# Seminar: Pairing a two-helix binder with an arginine-rich face of uS9

Our target was the bacterial small ribosomal subunit protein uS9: MAAVVEEALGTGRRKTSVARVRVRAGSGKITINSRELDEFFRVPQDRNAVLAPLDHCEVRENVDVIIRVHGGGTTGQAGACMQGIARALMKHDSDLEPKLRERNFLSRDSRMKERKKPGLHGARRGTQFSKR

The starting binder, a 65-residue minibinder, was: GEEEEIFRLFLRDLRDIYEEFMEDVRSALRSEDEEEIERRIRRDVREYLIAIRLSVEDFIERMSQ

Here is the predicted structure of the unmutated complex.
Amino acid sequence: MAAVVEEALGTGRRKTSVARVRVRAGSGKITINSRELDEFFRVPQDRNAVLAPLDHCEVRENVDVIIRVHGGGTTGQAGACMQGIARALMKHDSDLEPKLRERNFLSRDSRMKERKKPGLHGARRGTQFSKR
Amino acid sequence: GEEEEIFRLFLRDLRDIYEEFMEDVRSALRSEDEEEIERRIRRDVREYLIAIRLSVEDFIERMSQ
């Protein structure tokens, strides 16, 4: 009955993980890559990260969330989902923005500038490593 | 119909993904470190392509239902 309803879309990113999130009015259904939340994220910490923006905004039972995620490991994917949910929620109901910012759910948490400095080798001239 | 609206939402999604990518590139260009700029842009491009792939996969699934 709600195949084409108003949906809010958000992209989330964490490390090398990318998530595309759709949020629509609903009853609290969460699917990730066509699987249920508990089936996809088996580690409680990762599940809690995904649920955090929904629980903090107190909308978990009022929306359905459909996610496709790719890349990285499970912790990075959970973070990407979290950010994507937050971004989609803000588009869904802009009154949620203050709550989403209280926990920094909207920000891309990338510190690329700080992570790159150790890799300053002579890579241009470096011997290629044999990698089977 | 309904399929046309799903397609229009898909096109909007692609536009939004592109706009987010451009903002990320602009942000990367503000860095003071040229090596950091290059790393961030490479990551931005990779993430953009992945986001496009995910959007396409979602669209195909919706159209096949």

Everything here about structure or binding was inferred by computation; none of it was observed at the bench.

The site was mostly strand, and strongly basic. Target Arg13, Arg20, Arg22, Arg24 and Arg68 lined it, with Lys91 on a nearby helix. Between the charges lay a greasy patch that included target Val18, Ala19 and Val69, while target Glu6 and Glu7 added a small acidic corner.

The binder met this face with two helices. On helix 1, Asp13, Asp16, Glu20 and Asp24 faced basic target residues. On helix 2, Glu47, Glu57, Asp58 and Glu61 did the same around a nonpolar centre, Ile50 and Leu54. Binder Arg62 paired with target Glu7. Each variant below was compared with the best design so far, the reference.

## 1. Asp16→Glu + Ser27→Lys

Predicted affinity rose, and both edits entered the reference. On helix 1, residue 16 kept its salt bridge with target Lys91, now through a longer acid. Residue 27 had no steady contact with the target before or after. The contacts therefore left the gain largely unexplained, though keeping a negative charge opposite Lys91 made chemical sense.

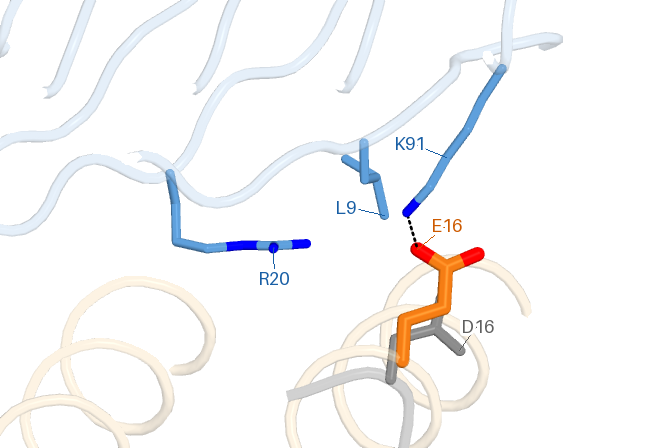
Asp16→Glu, old side chain gray and new one orange, with target Leu9, Arg20 and Lys91 in blue. Only one of the repeated predictions is pictured each time, with dashes for its possible hydrogen bonds; the description keeps to bonds found in a majority of the models.

## 2. Arg46→Ala + Glu61→His

The modelled interaction became much weaker, so the reference stood. On helix 2, Arg46 had hydrogen-bonded to the backbone of target Thr16, and Glu61 had bridged to target Arg68. Both contacts vanished. Alanine had no polar group to offer, and histidine lacked glutamate's firm negative charge; either loss may have contributed.

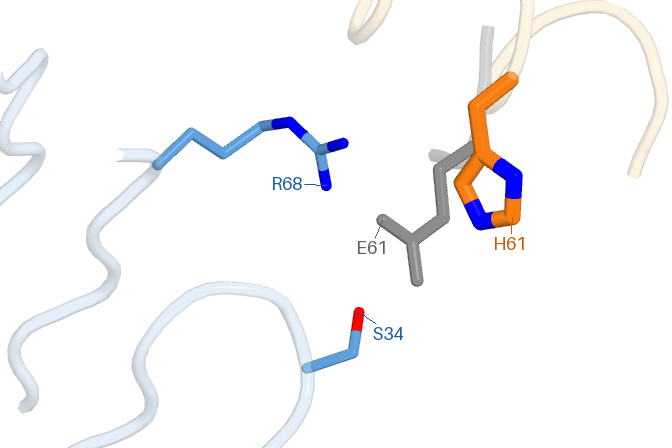
Glu61→His, with target Ser34 and Arg68.

## 3. Glu57→Tyr + Glu61→Asp

Predicted affinity fell, though not drastically, and neither edit was kept. Tyr57 still lay against target Arg68 but gave up the salt bridge that Glu57 had made. Asp61 kept its own bridge to that arginine. A likely reason was the lost charge at 57, but the shorter acid at 61 could not be cleared of blame.

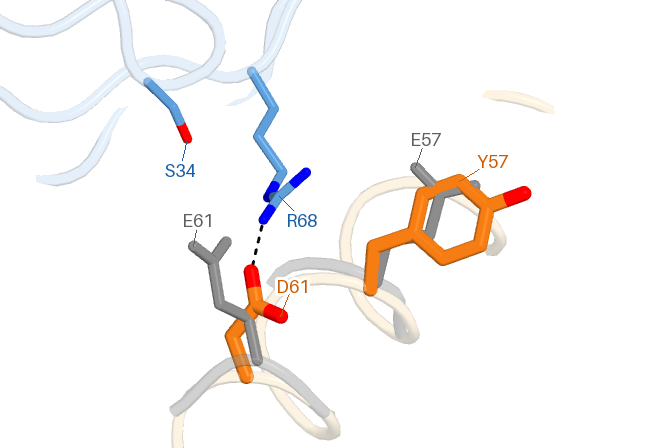
Glu61→Asp and Glu57→Tyr, with target Ser34 and Arg68.

## 4. Asp24→Glu + Arg46→Gln

This variant was predicted to bind far less well, leaving the reference unchanged. Asp24, on helix 1, had bridged to target Arg13; Glu24 made only a glancing contact. Gln46 lost Arg46's hold on the backbone of target Thr16. The binder also shifted in the model. Charge alone evidently did not secure the contact at 24, so fit may have mattered too.

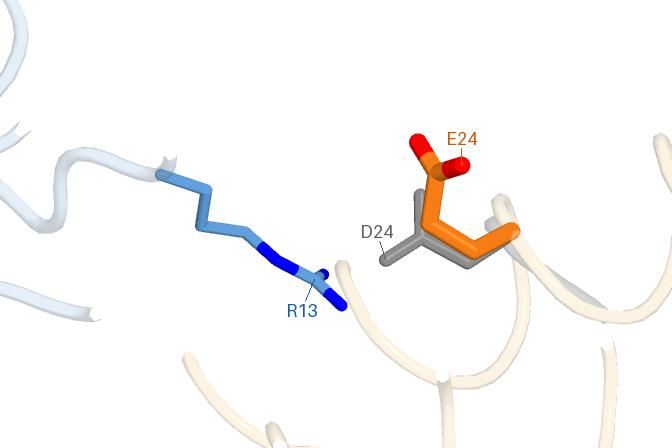
Asp24→Glu, with the old binder laid onto the new pose and target Arg13 shown.

## 5. Ala51→Val + Leu54→Lys

Predicted affinity dropped steeply, and the reference held. In it, Leu54 sat in the greasy centre against target Val18, Ala19 and Val69, beside Arg20, Arg68 and His70. Ala51 only grazed target Thr11, Val18 and Arg20. The variant's placement was too uncertain for its contacts to be read. Still, a lysine at 54 would have put positive charge among arginines, a plausible source of trouble.

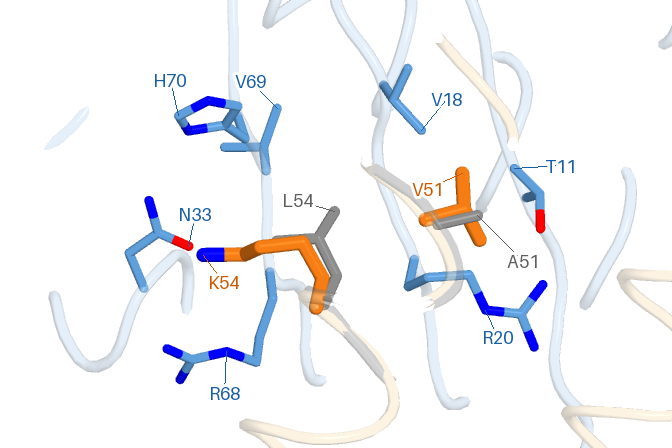
Leu54→Lys and Ala51→Val, with the variant laid onto the earlier design's pose, near target Thr11, Val18, Arg20, Asn33, Arg68, Val69 and His70.

## 6. Glu5→Gln + Arg62→Pro

The modelled interaction weakened severely; nothing was carried forward. Glu5, near the start of helix 1, had rested on target Val4. Arg62, late in helix 2, had bridged to target Glu7 and lain against target Arg22. No reliable new pose emerged. Proline could not replace arginine's charge and tends to disrupt helices, so it was a reasonable suspect, not a proven one.

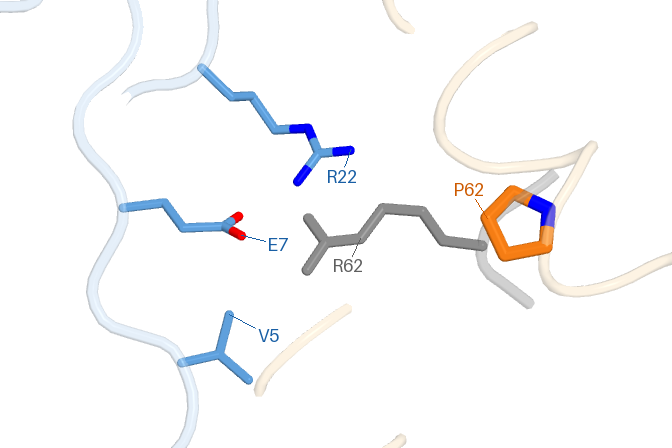
Arg62→Pro, with the variant laid onto the earlier design's pose, near target Val5, Glu7 and Arg22.

## 7. Leu54→Glu + Glu61→Gln

Predicted affinity fell plainly, and the reference stayed put. Of Leu54's broad nonpolar contact, Glu54 kept only a touch on target Arg68. Gln61 lost the salt bridge to that same arginine. The pose moved, and Arg12 and Asp13 of the binder found new charged partners in target Glu6 and Arg22. Those gains apparently did not make up for the losses, perhaps because a charged residue suited the greasy centre poorly.

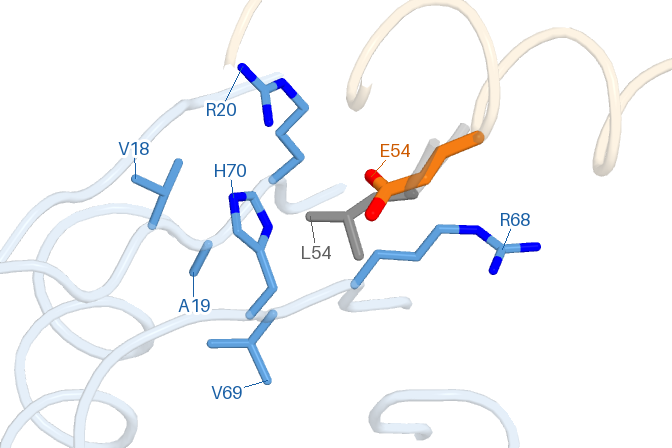
Leu54→Glu, with target Val18, Ala19, Arg20, Arg68, Val69 and His70.

## 8. Ile17→Tyr + Arg62→Phe

This variant came out far weaker in the predictions and was set aside. Ile17, on helix 1, had packed against target Arg20, while Arg62 had held target Glu7. The model could not place the variant with confidence. Phenylalanine had no charge with which to answer Glu7, which may have hurt; the tyrosine's share remained unknown.

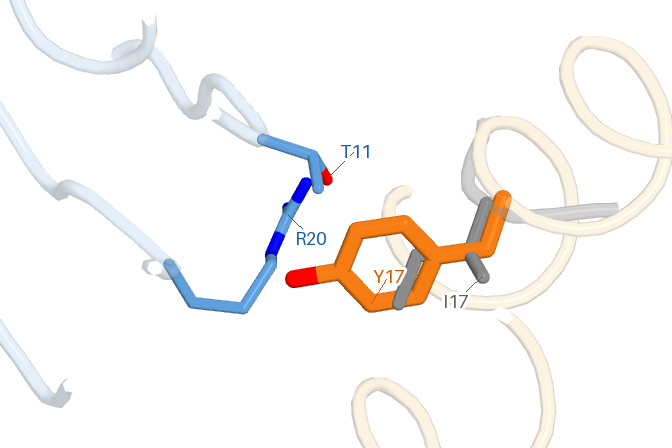
Ile17→Tyr, with the variant laid onto the earlier design's pose, near target Thr11 and Arg20.

## 9. Arg53→Ala + Arg62→Glu

Again predicted affinity fell sharply, and the reference was untouched. Arg53 had made only light contact with target His70. Arg62's bridge to target Glu7 was the clearer asset, and glutamate would have set like charge against it. That reversal was a sensible explanation, although the uncertain pose allowed no direct check.

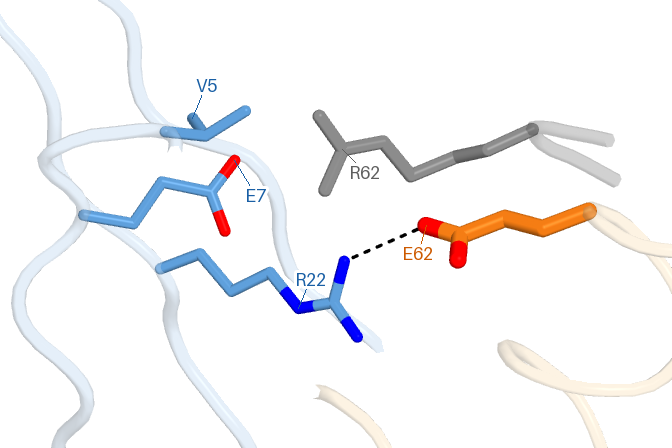
Arg62→Glu, with target Val5, Glu7 and Arg22.

## 10. Leu9→Ile + Ile52→Val

Here the modelled interaction got stronger, and both edits joined the reference. On helix 1, binder Leu9 had touched target Glu7 and target Leu9; Ile9 kept only the Glu7 contact. Residue 52 had no steady target contact in either form. Elsewhere, binder Asp13 and Asp58 gained packing on target Arg20, while Ile17 lost its own. Both edits were conservative nonpolar swaps, and the contacts did not show why they helped.

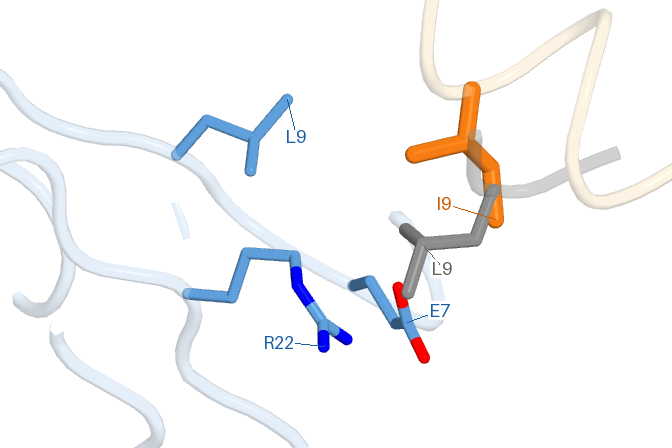
Leu9→Ile, with target Glu7, Leu9 and Arg22.

## 11. Arg12→Met + Glu47→Asp

Predicted affinity plunged, so the reference was retained. Arg12 had hydrogen-bonded to the backbone of target Glu7; the nonpolar Met12 made no steady contact. Asp47 still packed on target Arg13 and Val18 but lost the salt bridges that Glu47 had made with Arg13 and Arg108. The pose shifted as well. The loss of polar and charged contacts fitted the result, without dividing the blame.

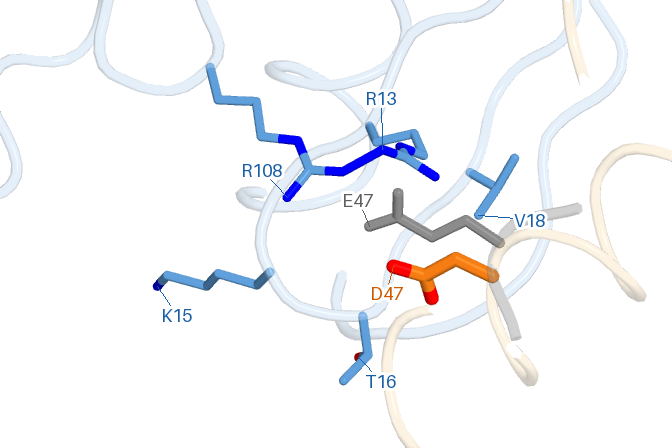
Glu47→Asp, with target Arg13, Lys15, Thr16, Val18 and Arg108.

## 12. Glu16→Asp + Leu54→Asp

The variant was predicted to bind much more weakly, and the reference kept Glu16 and Leu54. Glu16 had bridged to target Lys91, and Leu54 had filled the nonpolar centre. With no dependable pose, the new contacts were unknown. A small charged side chain at 54 was probably a poor stand-in for leucine, but the return to aspartate at 16 was not tested alone.

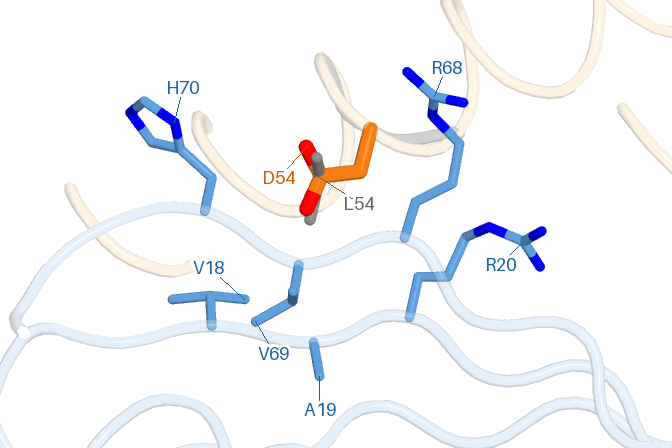
Leu54→Asp, with the variant laid onto the earlier design's pose, near target Val18, Ala19, Arg20, Arg68, Val69 and His70.

## 13. Arg40→Lys + Glu61→Leu

The modelled interaction weakened greatly; neither edit was adopted. Residue 40 had no steady target contact in either form. Glu61 had hydrogen-bonded to target Ser34 and bridged to target Arg68, and Leu61 did neither. Trading a charged side chain for a greasy one beside an arginine was the likelier cause.

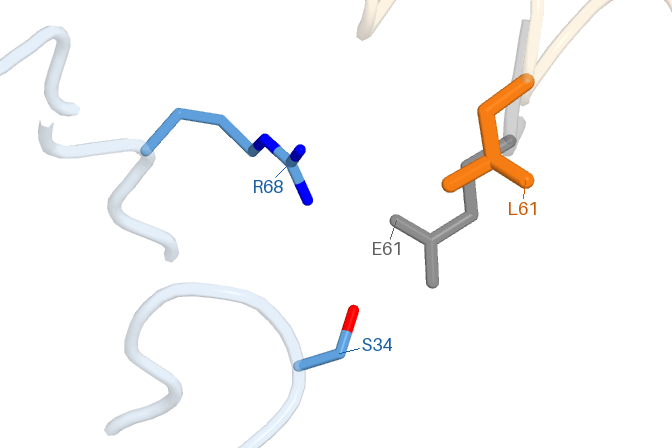
Glu61→Leu, with target Ser34 and Arg68.

## 14. Glu47→Asp + Ile50→Gln

Predicted affinity fell heavily, and the reference remained. Asp47 kept its bridge to target Arg13 but lost the one to Arg108. Gln50 still met target Val18 but no longer His70, which Ile50 had also covered. A shorter acid and a polar side chain in a nonpolar spot each offered a plausible reason.

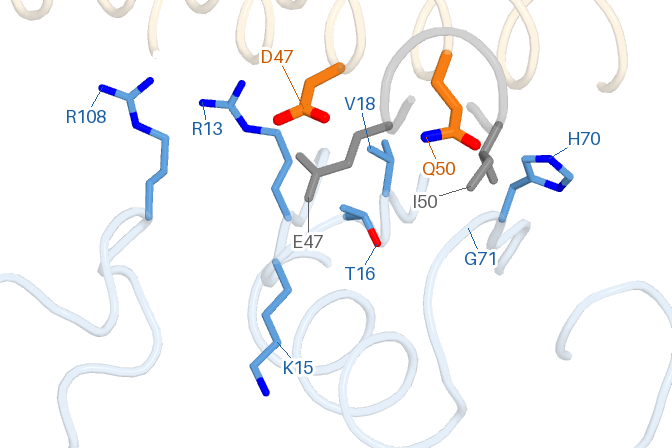
Glu47→Asp and Ile50→Gln, with target Arg13, Lys15, Thr16, Val18, His70, Gly71 and Arg108.

## 15. Glu16→Gly + Glu20→Pro

This pair brought a large predicted loss, and the reference went on as before. Glu16 had bridged to target Lys91, and Glu20 to target Arg13, Arg87 and Lys91. No trustworthy pose followed. Two negative charges facing a basic surface were gone, which probably mattered; glycine and proline are also poor helix formers.

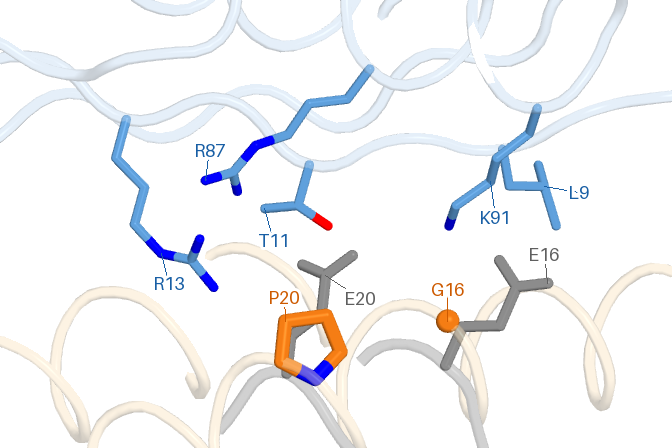
Glu20→Pro and Glu16→Gly, with the variant laid onto the earlier design's pose, near target Leu9, Thr11, Arg13, Arg87 and Lys91.

## 16. Glu20→Ala + Glu57→Phe

Predicted affinity sank far below the reference, which was kept. Glu20 had served target Arg13, Arg87 and Lys91 from helix 1, and Glu57 had bridged to target Arg68 from helix 2. Neither replacement carried a charge, a likely handicap here, though the variant's pose was too unsure to confirm it.

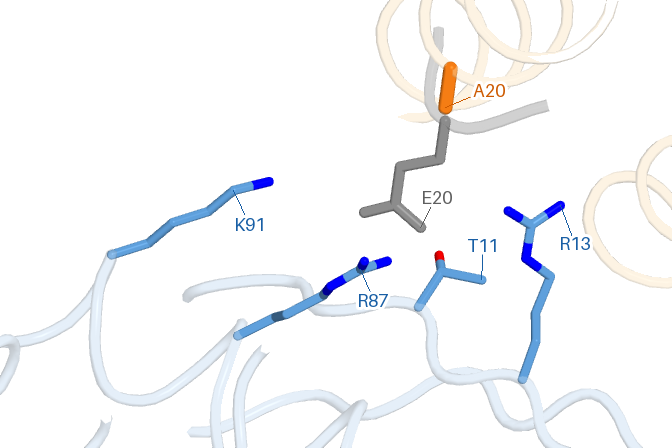
Glu20→Ala, with target Thr11, Arg13, Arg87 and Lys91.

## 17. Glu16→Gln + Arg62→Tyr

The modelled interaction was again much weaker, and both edits were dropped. Glutamine was close to glutamate in size but could not form its salt bridge with target Lys91. Tyrosine likewise could not supply Arg62's charge to target Glu7. Lost charge was the simplest inference, with no confident pose to test it.

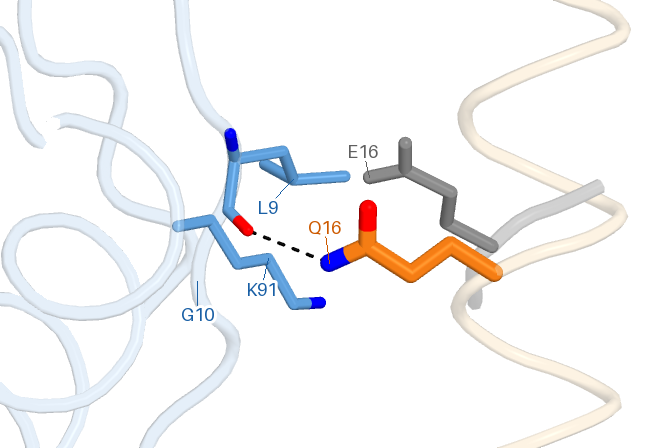
Glu16→Gln, with target Leu9, Gly10 and Lys91.

## 18. Glu5→Arg + Ala51→Leu

Predicted affinity rose strongly, and both edits were carried into the reference. Glu5 had sat near target Glu6, like charge facing like; Arg5 bridged to target Glu6 and Glu7. Leu51 packed firmly on target Thr11, Val18 and Arg20, where Ala51 had barely reached. The pose shifted, and Leu54 gave up target Val18. Better charge matching and added nonpolar bulk both fitted the gain, but their shares could not be separated.

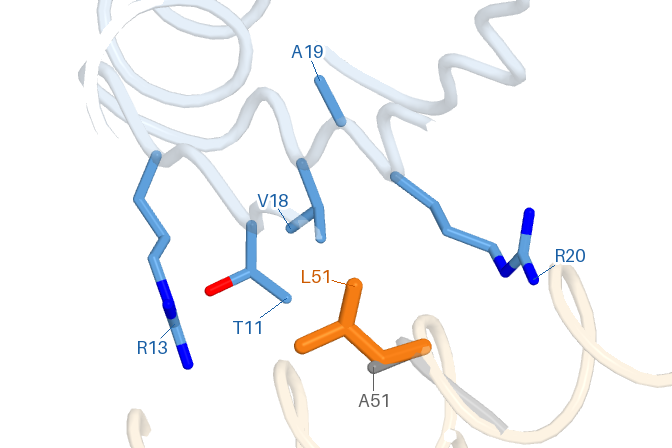
Ala51→Leu, with target Thr11, Arg13, Val18, Ala19 and Arg20.

## The design we ended with

That last variant was the overall best, with a large predicted gain over the start and a confidently modelled interface. It carried Glu5→Arg, Leu9→Ile, Asp16→Glu, Ser27→Lys, Ala51→Leu and Ile52→Val: GEEERIFRIFLRDLREIYEEFMEDVRKALRSEDEEEIERRIRRDVREYLILVRLSVEDFIERMSQ

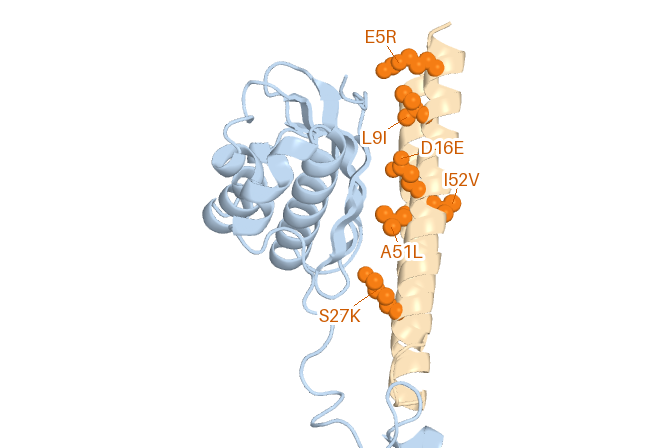
The whole final complex, with the target pale blue, the binder pale orange and the side chains that differ from the start as orange spheres.

## What this target wants from a binder

Every variant combined two edits, so these lessons are what the predictions favor, not isolated effects.

They favor acids opposite the target's basic residues. Glutamate served at 16 and 20 near Lys91 and Arg13, at 47 near Arg13 and Arg108, and at 57 and 61 near Arg68. Uncharged replacements at 16, 20, 57 and 61 all came with predicted losses. Length seemed to count as well: aspartate at 47 lost the Arg108 bridge both times, while glutamate at 24 lost aspartate's grip on Arg13.

They favor arginine at the acidic corner. Arg5 and Arg62 met Glu6 and Glu7, and proline, phenylalanine, glutamate and tyrosine at 62 all accompanied steep losses. Arg12 and Arg46 also deserved keeping, for their hydrogen bonds to the target's backbone.

Finally, they favor nonpolar side chains at the centre: Ile50, Leu51 and Leu54, around target Val18, Val69 and His70. Lysine, glutamate and aspartate at 54 all went with weaker predictions. The things to avoid, then, are charge in that centre, like charge facing like, and neutral side chains where a salt bridge was already in place.